Substitutions in a minibinder against bacterial RecX

A phenylalanine set among arginines and lysines marked the site studied here on RecX, a bacterial regulator of the recombinase RecA. The binder was an 87-residue minibinder. All structures and effects were computational, with each outcome decided by a prediction and none by an assay.

Target sequence: MPNARDHALRLLSIRPRSVREISDRLARKGFERTAVEAVVADLADLGLLDDRKFARDWIENRQHFRPTGVIRLRQELFVKGIDREIADQAVREYKNDADEFPAALDLARRKQKLFRKLDADTAKRRLAGFLARRGYESSIVSKVLKELLKENILE

Starting binder: SSNPFGLSKEQAEKAIANVRKLQEYFRKRGINPDKVYFEDALEAMKELGLEDSDIAKLLIEVLRQALGVGFGLSDVVNILKDIAEAQ

Here is the predicted structure of the unmutated complex.
């Protein structure tokens, strides 16, 4: 029968996982709490469990497949079991290396096509709501809407 | 890129419909669709007869990449929606 370490290694061979996910999966398999904690500590020492790396990679993958604002990225990391401090640091690192504005602007330009028959104030409100739901901060939303007005997309 | 898989709008819309069938398949069996593995999704596609469609190979690649990095089926739907809207 596979021990706790073998189960954890098998799970990690499939995809990256947070410490909380590994701990929960081992506990559900019936492994004793001290055995679970020992395996998690050992795999963390080897760098095979790394919530900081998980958070950075999650943000990178999310932006590659579906650009997403930092408010929603924080929520997603929390759902994945990442500590608030670790999620905050990963978001700060992301914001230091990347600008959210171009991706948010591109999304808004594409989405605006669905609102082209609406009056400008209604389209502006719909676009603001859309960007907010994608997790963009109000400063980014305002900057995007201002840019679209300059381009005569929202008159 | 706004289209990382090279799908047309029509292909993305058909893929969305198929992913929603996968979500329903797992929900009916008490399985969280956002926690399934790629192999489970591939087996569900076979049981649902979805491997016969023109977009089956493209959808399998989307599922393989997204589920491989820990995304769920709802994430796949959202990715495909963005692709469809970008066309």
């Amino acid at each position: 029968m596979p021990n706790a370490r073998d189960h954890a290694l098998r799970l990690l061979s499939i995809r990256p996982r947070s410490v909380r996910e590994i701990s929960d999966r081992l506990a559900r398999k019936g492994f004793e709490r001290t055995a679970v904690e020992a395996v998690v500590a050992d795999l963390a020492d080897l760098g095979l469990l790394d919530d900081r790396k998980f958070a950075r990679d999650w943000i990178e993958n999310r932006q590659h497949f579906r650009p997403t604002g930092v408010i929603r990225l924080r929520q997603e990391l929390f759902v994945k079991g990442i500590d608030r401090e670790i999620a905050d640091q990963a978001v700060r690192e992301y914001k230091n290396d990347a600008d959210e504005f171009p991706a948010a602007l591109d999304l808004a330009r594409r989405k605006q096509k669905l609102f082209r028959k609406l009056d400008a104030d209604t389209a502006k409100r719909r676009l603001a709501g859309f960007l907010a739901r994608r997790g963009y901060e109000s400063s980014i939303v305002s900057k995007v809407l201002k840019e679209l007005l300059k381009e005569n997309i929202l008159e | 890129s706004s289209n990382p898989f090279g799908l047309s709008k029509e292909q993305a819309e058909k893929a969305i419909a198929n992913v929603r069938k996968l979500q329903e398949y797992f929900r009916k069996r008490g399985i969280n669709p956002d926690k399934v593995y790629f192999e489970d999704a591939l087996e569900a596609m076979k049981e649902l007869g979805l491997e016969d469609s023109d977009i089956a190979k493209l959808l399998i690649e989307v599922l393989r990449q997204a589920l491989g990095v820990g995304f769920g089926l709802s994430d796949v739907v959202n990715i495909l929606k963005d692709i469809a809207e970008a066309q």

In the starting model that phenylalanine, target F65, was surrounded by binder F5, Q65, F71 and I79. Along helix 4, binder D75, D82 and E85 formed salt bridges with basic target residues. Each mutant carried one substitution and was compared with the reference, the best design up to that point, which at first was the starting binder.

1. Following A66L, predicted binding to RecX was enhanced. The alanine in helix 3 had made no consistent target contact, whereas leucine reached target F65. Binder A86 lost its contact with target R110, but better hydrophobic cover of the aromatic ring probably outweighed this. The mutant became the reference.

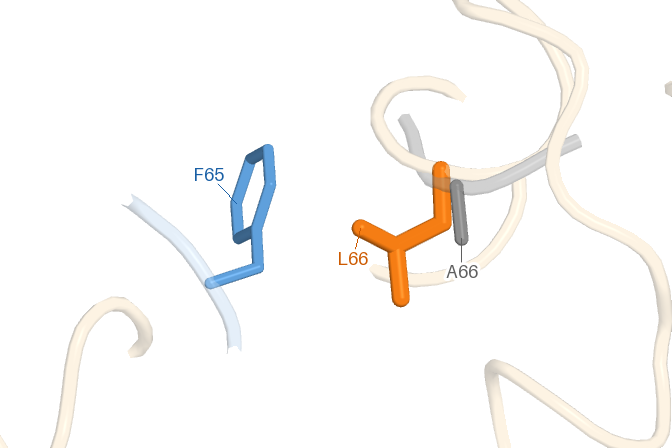
A66L beside target F65, with the old side chain in gray, the new one in orange and the target in blue. Throughout, dashed lines are the polar contacts of just the one model drawn; the text goes by what most predictions agree on, which may be fewer bonds.

2. If the binder carried L22I, its complex was predicted to form less readily. Neither side chain at this helix 1 position held a contact with RecX, so the interface offered no explanation. The β-branched isoleucine may have suited the binder's own helix less well. L22 was kept.

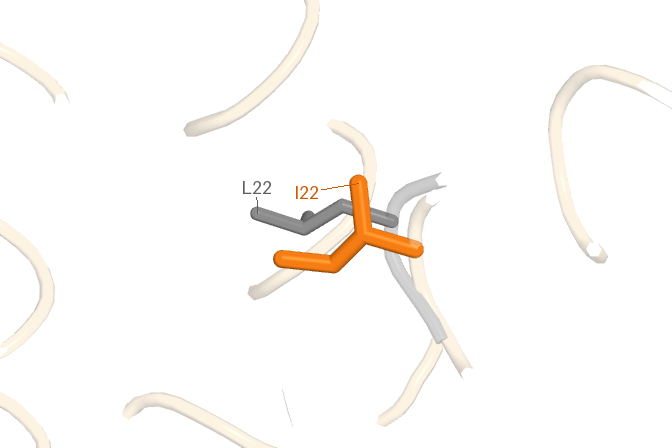
L22I, with no target residue near enough to be drawn.

3. Upon I79W, the modelled complex formed far less readily. The isoleucine in helix 4 had rested against target F65 and R66, but the mutant could not be placed reliably on RecX. The indole was probably too bulky for that space, and I79 stayed.

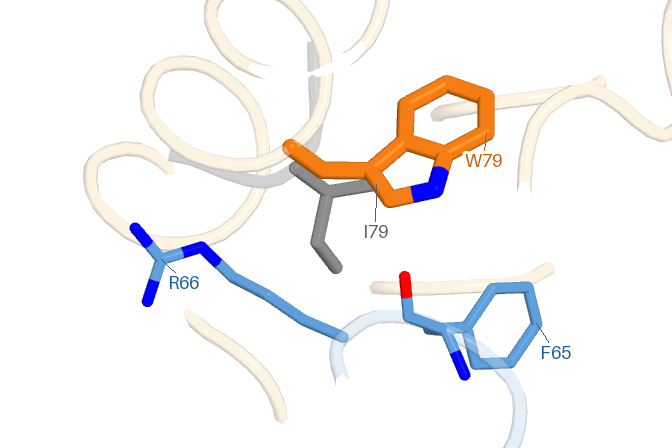
I79W with target F65 and R66.

4. Following S8T, computed binding was essentially unaltered. This loop position had no persistent target contact as serine or threonine, consistent with an extra methyl group mattering little. The reference retained S8.

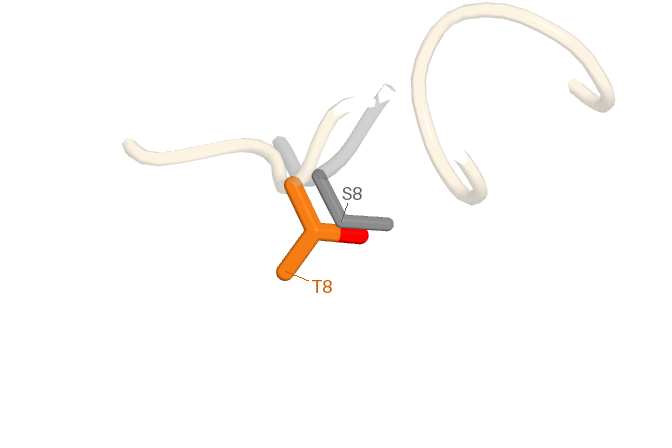
S8T, with no target residue within drawing distance.

5. If the binder underwent D75L, the complex was expected to form less readily. The aspartate in helix 4 had formed a salt bridge with target R62. Leucine still lay against that arginine, but nonpolar contact apparently did not replace the charge pairing. The substitution was dropped.

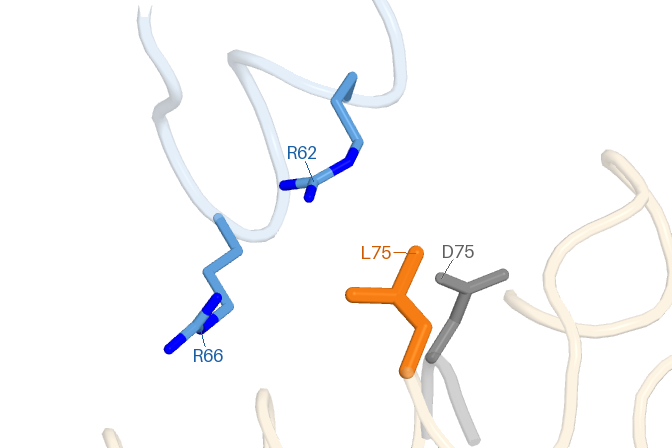
D75L with target R62 and R66.

6. Upon D75E, the predicted complex formed less readily. Glutamate preserved the salt bridge to target R62, packed against that residue and also paired with target R66, so the contacts did not account for the loss. A longer, more flexible side chain may have cost more to hold in place. Together with D75L, this suggested that both charge and length mattered, and D75 remained.

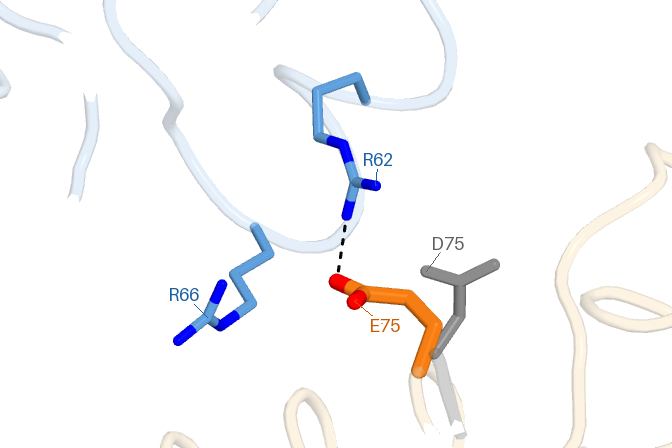
D75E with target R62 and R66.

7. Following G70M, predicted binding was sharply reduced. The backbone of this loop glycine had hydrogen-bonded to target K80; with methionine, the binder's position became uncertain. The loop may have needed a conformation easiest for glycine, or lacked room for a side chain. G70 was retained.

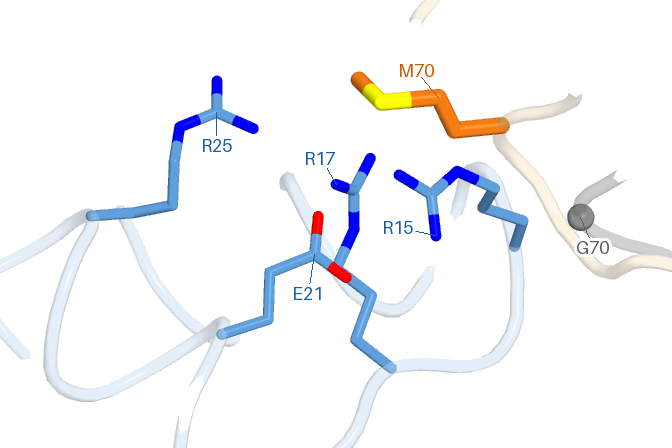
G70M laid onto the reference pose, with target R15, R17, E21 and R25.

8. With E85I in the binder, the complex was predicted to form less readily. The glutamate near the end of helix 4 had made a salt bridge with target K111, while isoleucine found no lasting partner. Binder A86 regained contact with target R110, which seemingly did not repay the lost ion pair. E85 stayed.

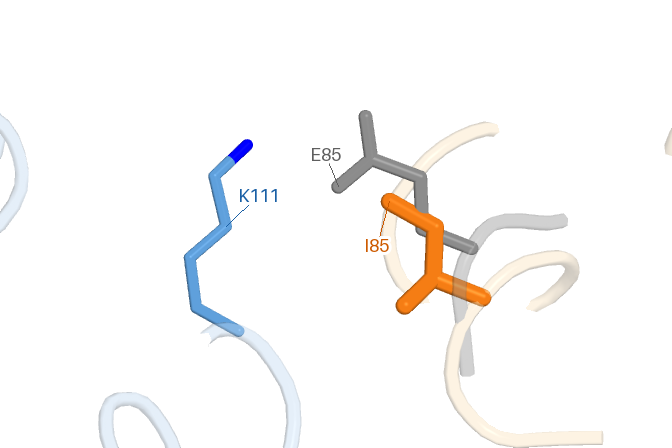
E85I with target K111.

9. Upon D82E, the modelled complex formed much less readily. Like the aspartate, glutamate at this helix 4 position packed against target R66 and formed salt bridges with target R66 and R134. The unchanged partners left the large loss unexplained, although the extra methylene could have strained their geometry. The mutant was set aside.

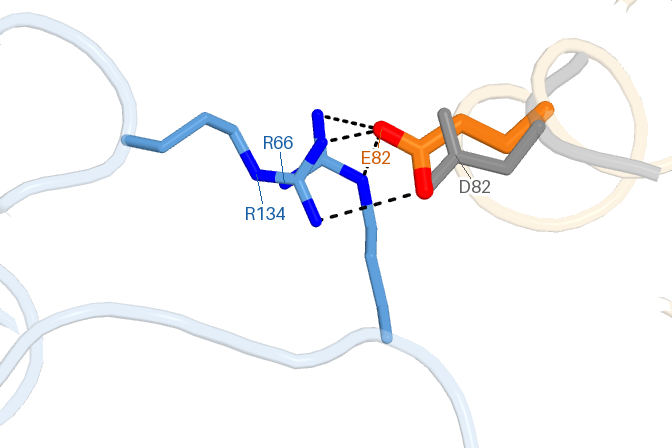
D82E with target R66 and R134.

10. Following V69A, computed binding was greatly reduced. The valine in helix 3 had sat against target N61, and the alanine mutant had no dependable bound arrangement. Trimming the side chain probably removed packing that helped seat the helix. V69 was kept.

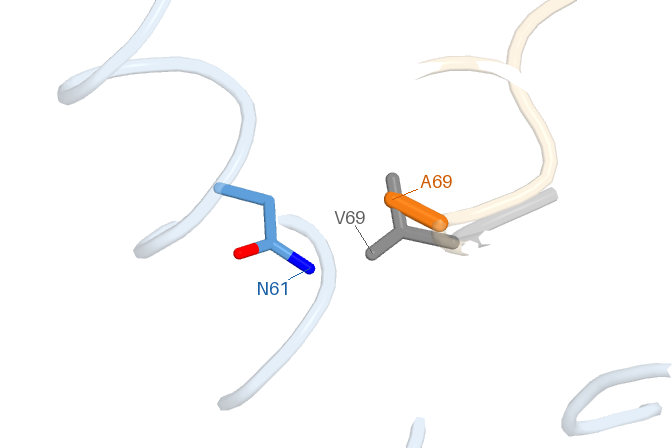
V69A with target N61.

11. If the binder underwent N78D, its complex was expected to form more readily. Both side chains lay against target R66 from helix 4, and no new salt bridge appeared. Aspartate has nearly the shape of asparagine, so the gain plausibly came from general attraction between its negative charge and this basic patch. The new reference carried A66L and N78D.

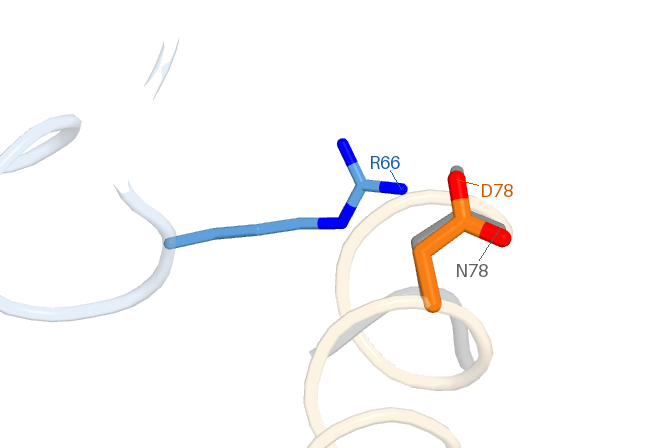
N78D with target R66.

12. Upon D82W, the predicted complex formed far less readily. Tryptophan spread across target R66, P67, L107, R110 and R134, but the salt bridges to R66 and R134 were gone. Since glutamate had also fared badly, the position appeared to need a short acid, for which broader contact was no substitute. D82 remained.

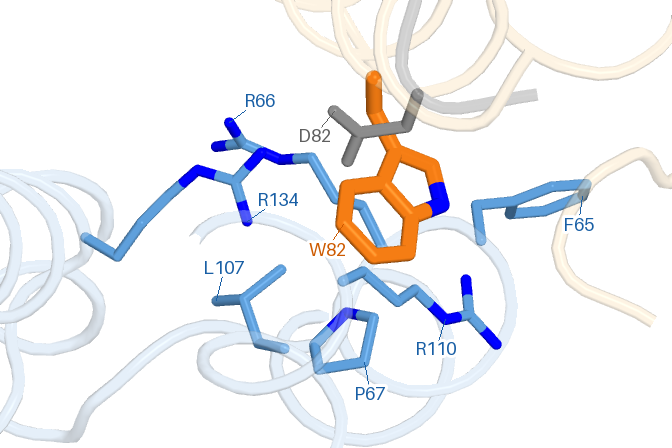
D82W with target F65, R66, P67, L107, R110 and R134.

13. Following G70I, modelled binding was strongly reduced. The reference had a backbone hydrogen bond from this glycine to target K80, whereas the mutant yielded no trustworthy placement. Branched and unbranched side chains had now behaved alike, supporting the idea that the loop depended on glycine's small size or backbone freedom. G70 stayed.

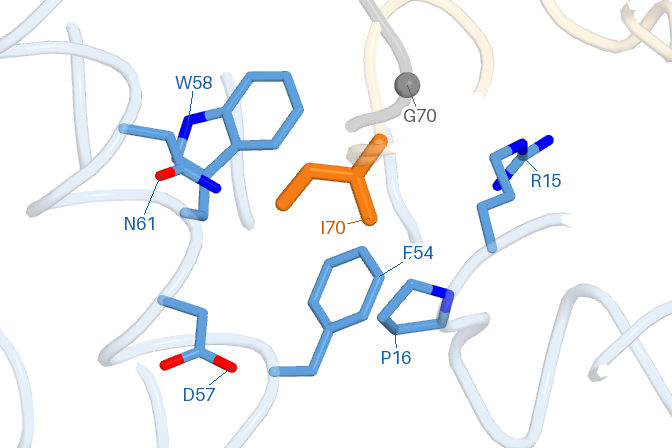
G70I with target R15, P16, F54, D57, W58 and N61.

14. If the binder carried Y37K, the complex was predicted to form more readily. The loop tyrosine had packed against target I14 and R17 and hydrogen-bonded to target R17 and R25; lysine only grazed I14. These contacts did not explain the gain, nor was a positive charge an obvious match for those arginines. Y37K joined A66L and N78D in the reference.

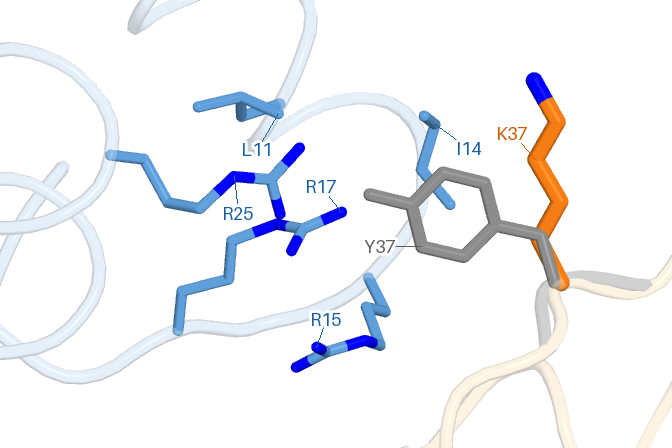
Y37K with target L11, I14, R15, R17 and R25.

15. Upon D78V, the computed complex formed much less readily. Valine still touched target R66, but binder I79 lost its packing against target F65. Removing the charge and putting a β-branched residue into helix 4 may both have contributed, in keeping with the earlier advantage of aspartate over asparagine. D78 was retained.

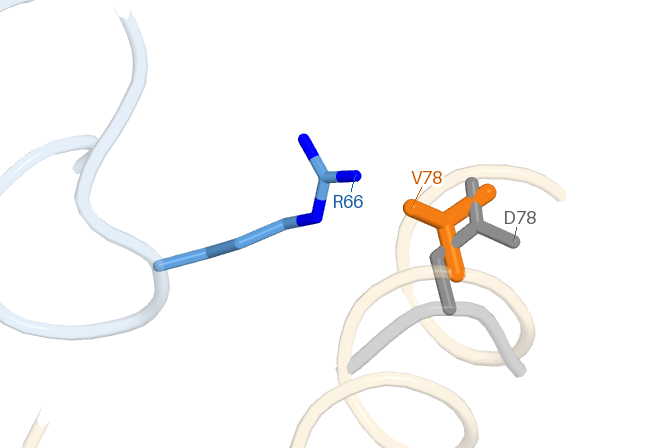
D78V with target R66.

16. Following V69N, predicted binding was greatly reduced. Asparagine exchanged valine's packing against target N61 for a hydrogen bond to the same residue. Taken with V69A, this implied a need for nonpolar bulk even opposite a polar partner, perhaps because the new bond did not repay stripping water from the amide. V69 stayed.

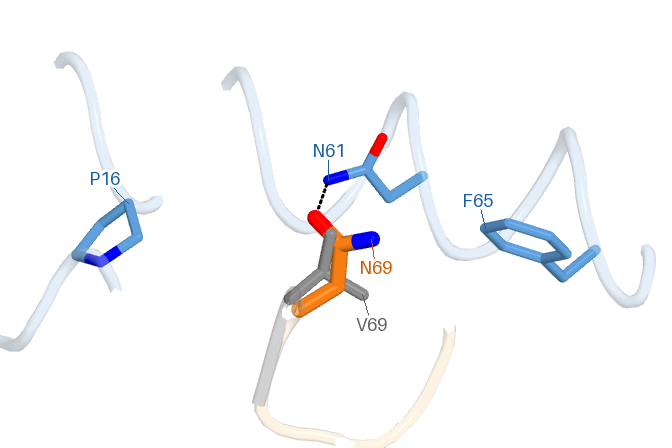
V69N with target P16, N61 and F65.

17. With F71Y in the binder, the complex was expected to form far less readily. The loop phenylalanine had nestled among target W58, N61, R62 and F65. Tyrosine hydrogen-bonded to the backbone of R62 and kept the other contacts except N61, which binder V69 also lost. Accommodating the hydroxyl probably shifted the ring and its neighbours. F71 was kept.

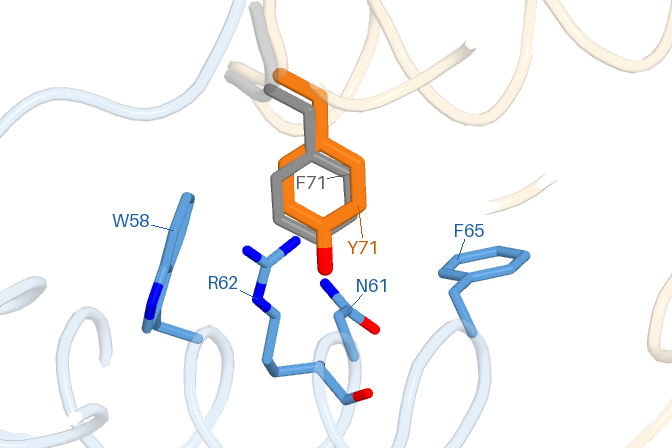
F71Y with target W58, N61, R62 and F65.

The best design overall was mutant 14, carrying Y37K, A66L and N78D. Its predicted binding was far better than that of the starting binder, and its interface was modelled with confidence.

Final binder: SSNPFGLSKEQAEKAIANVRKLQEYFRKRGINPDKVKFEDALEAMKELGLEDSDIAKLLIEVLRQLLGVGFGLSDVVDILKDIAEAQ

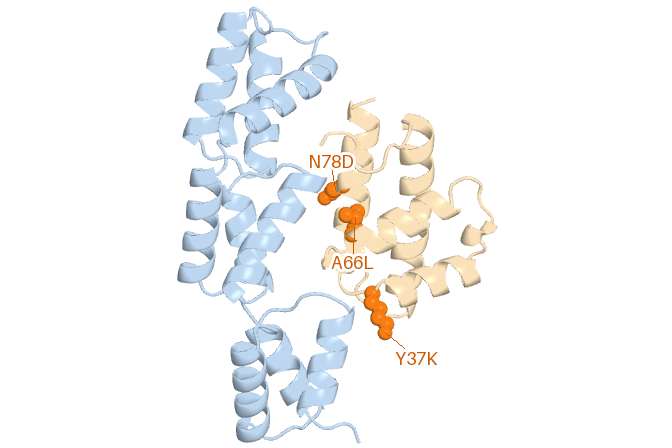
The whole final complex, with RecX in pale blue, the binder in pale orange and the Y37K, A66L and N78D side chains as orange spheres.

The predictions favored a closely fitted hydrophobic cluster around target F65, supplied by binder P4, F5, L66, F71 and I79, with V69 against target N61 alongside. Leucine was preferred to alanine at binder position 66, valine to a smaller or polar residue at 69, phenylalanine to tyrosine at 71, and isoleucine to tryptophan at 79. Position 70 did best as glycine, its backbone bonded to target K80.

They also favored an acidic face on helix 4, with binder D75 opposite target R62, D78 against R66, D82 bridging R66 and R134, and E85 paired with K111. Lysine was preferred to tyrosine at binder position 37, for reasons that remained unclear. The changes predicted to be worth avoiding were hydrophobic replacements for those acids, lengthening D75 or D82 to glutamate, added bulk at 70 or 79, and isoleucine at 22. In these models, side chains of fitting size and charge served better than ones that simply touched more of RecX.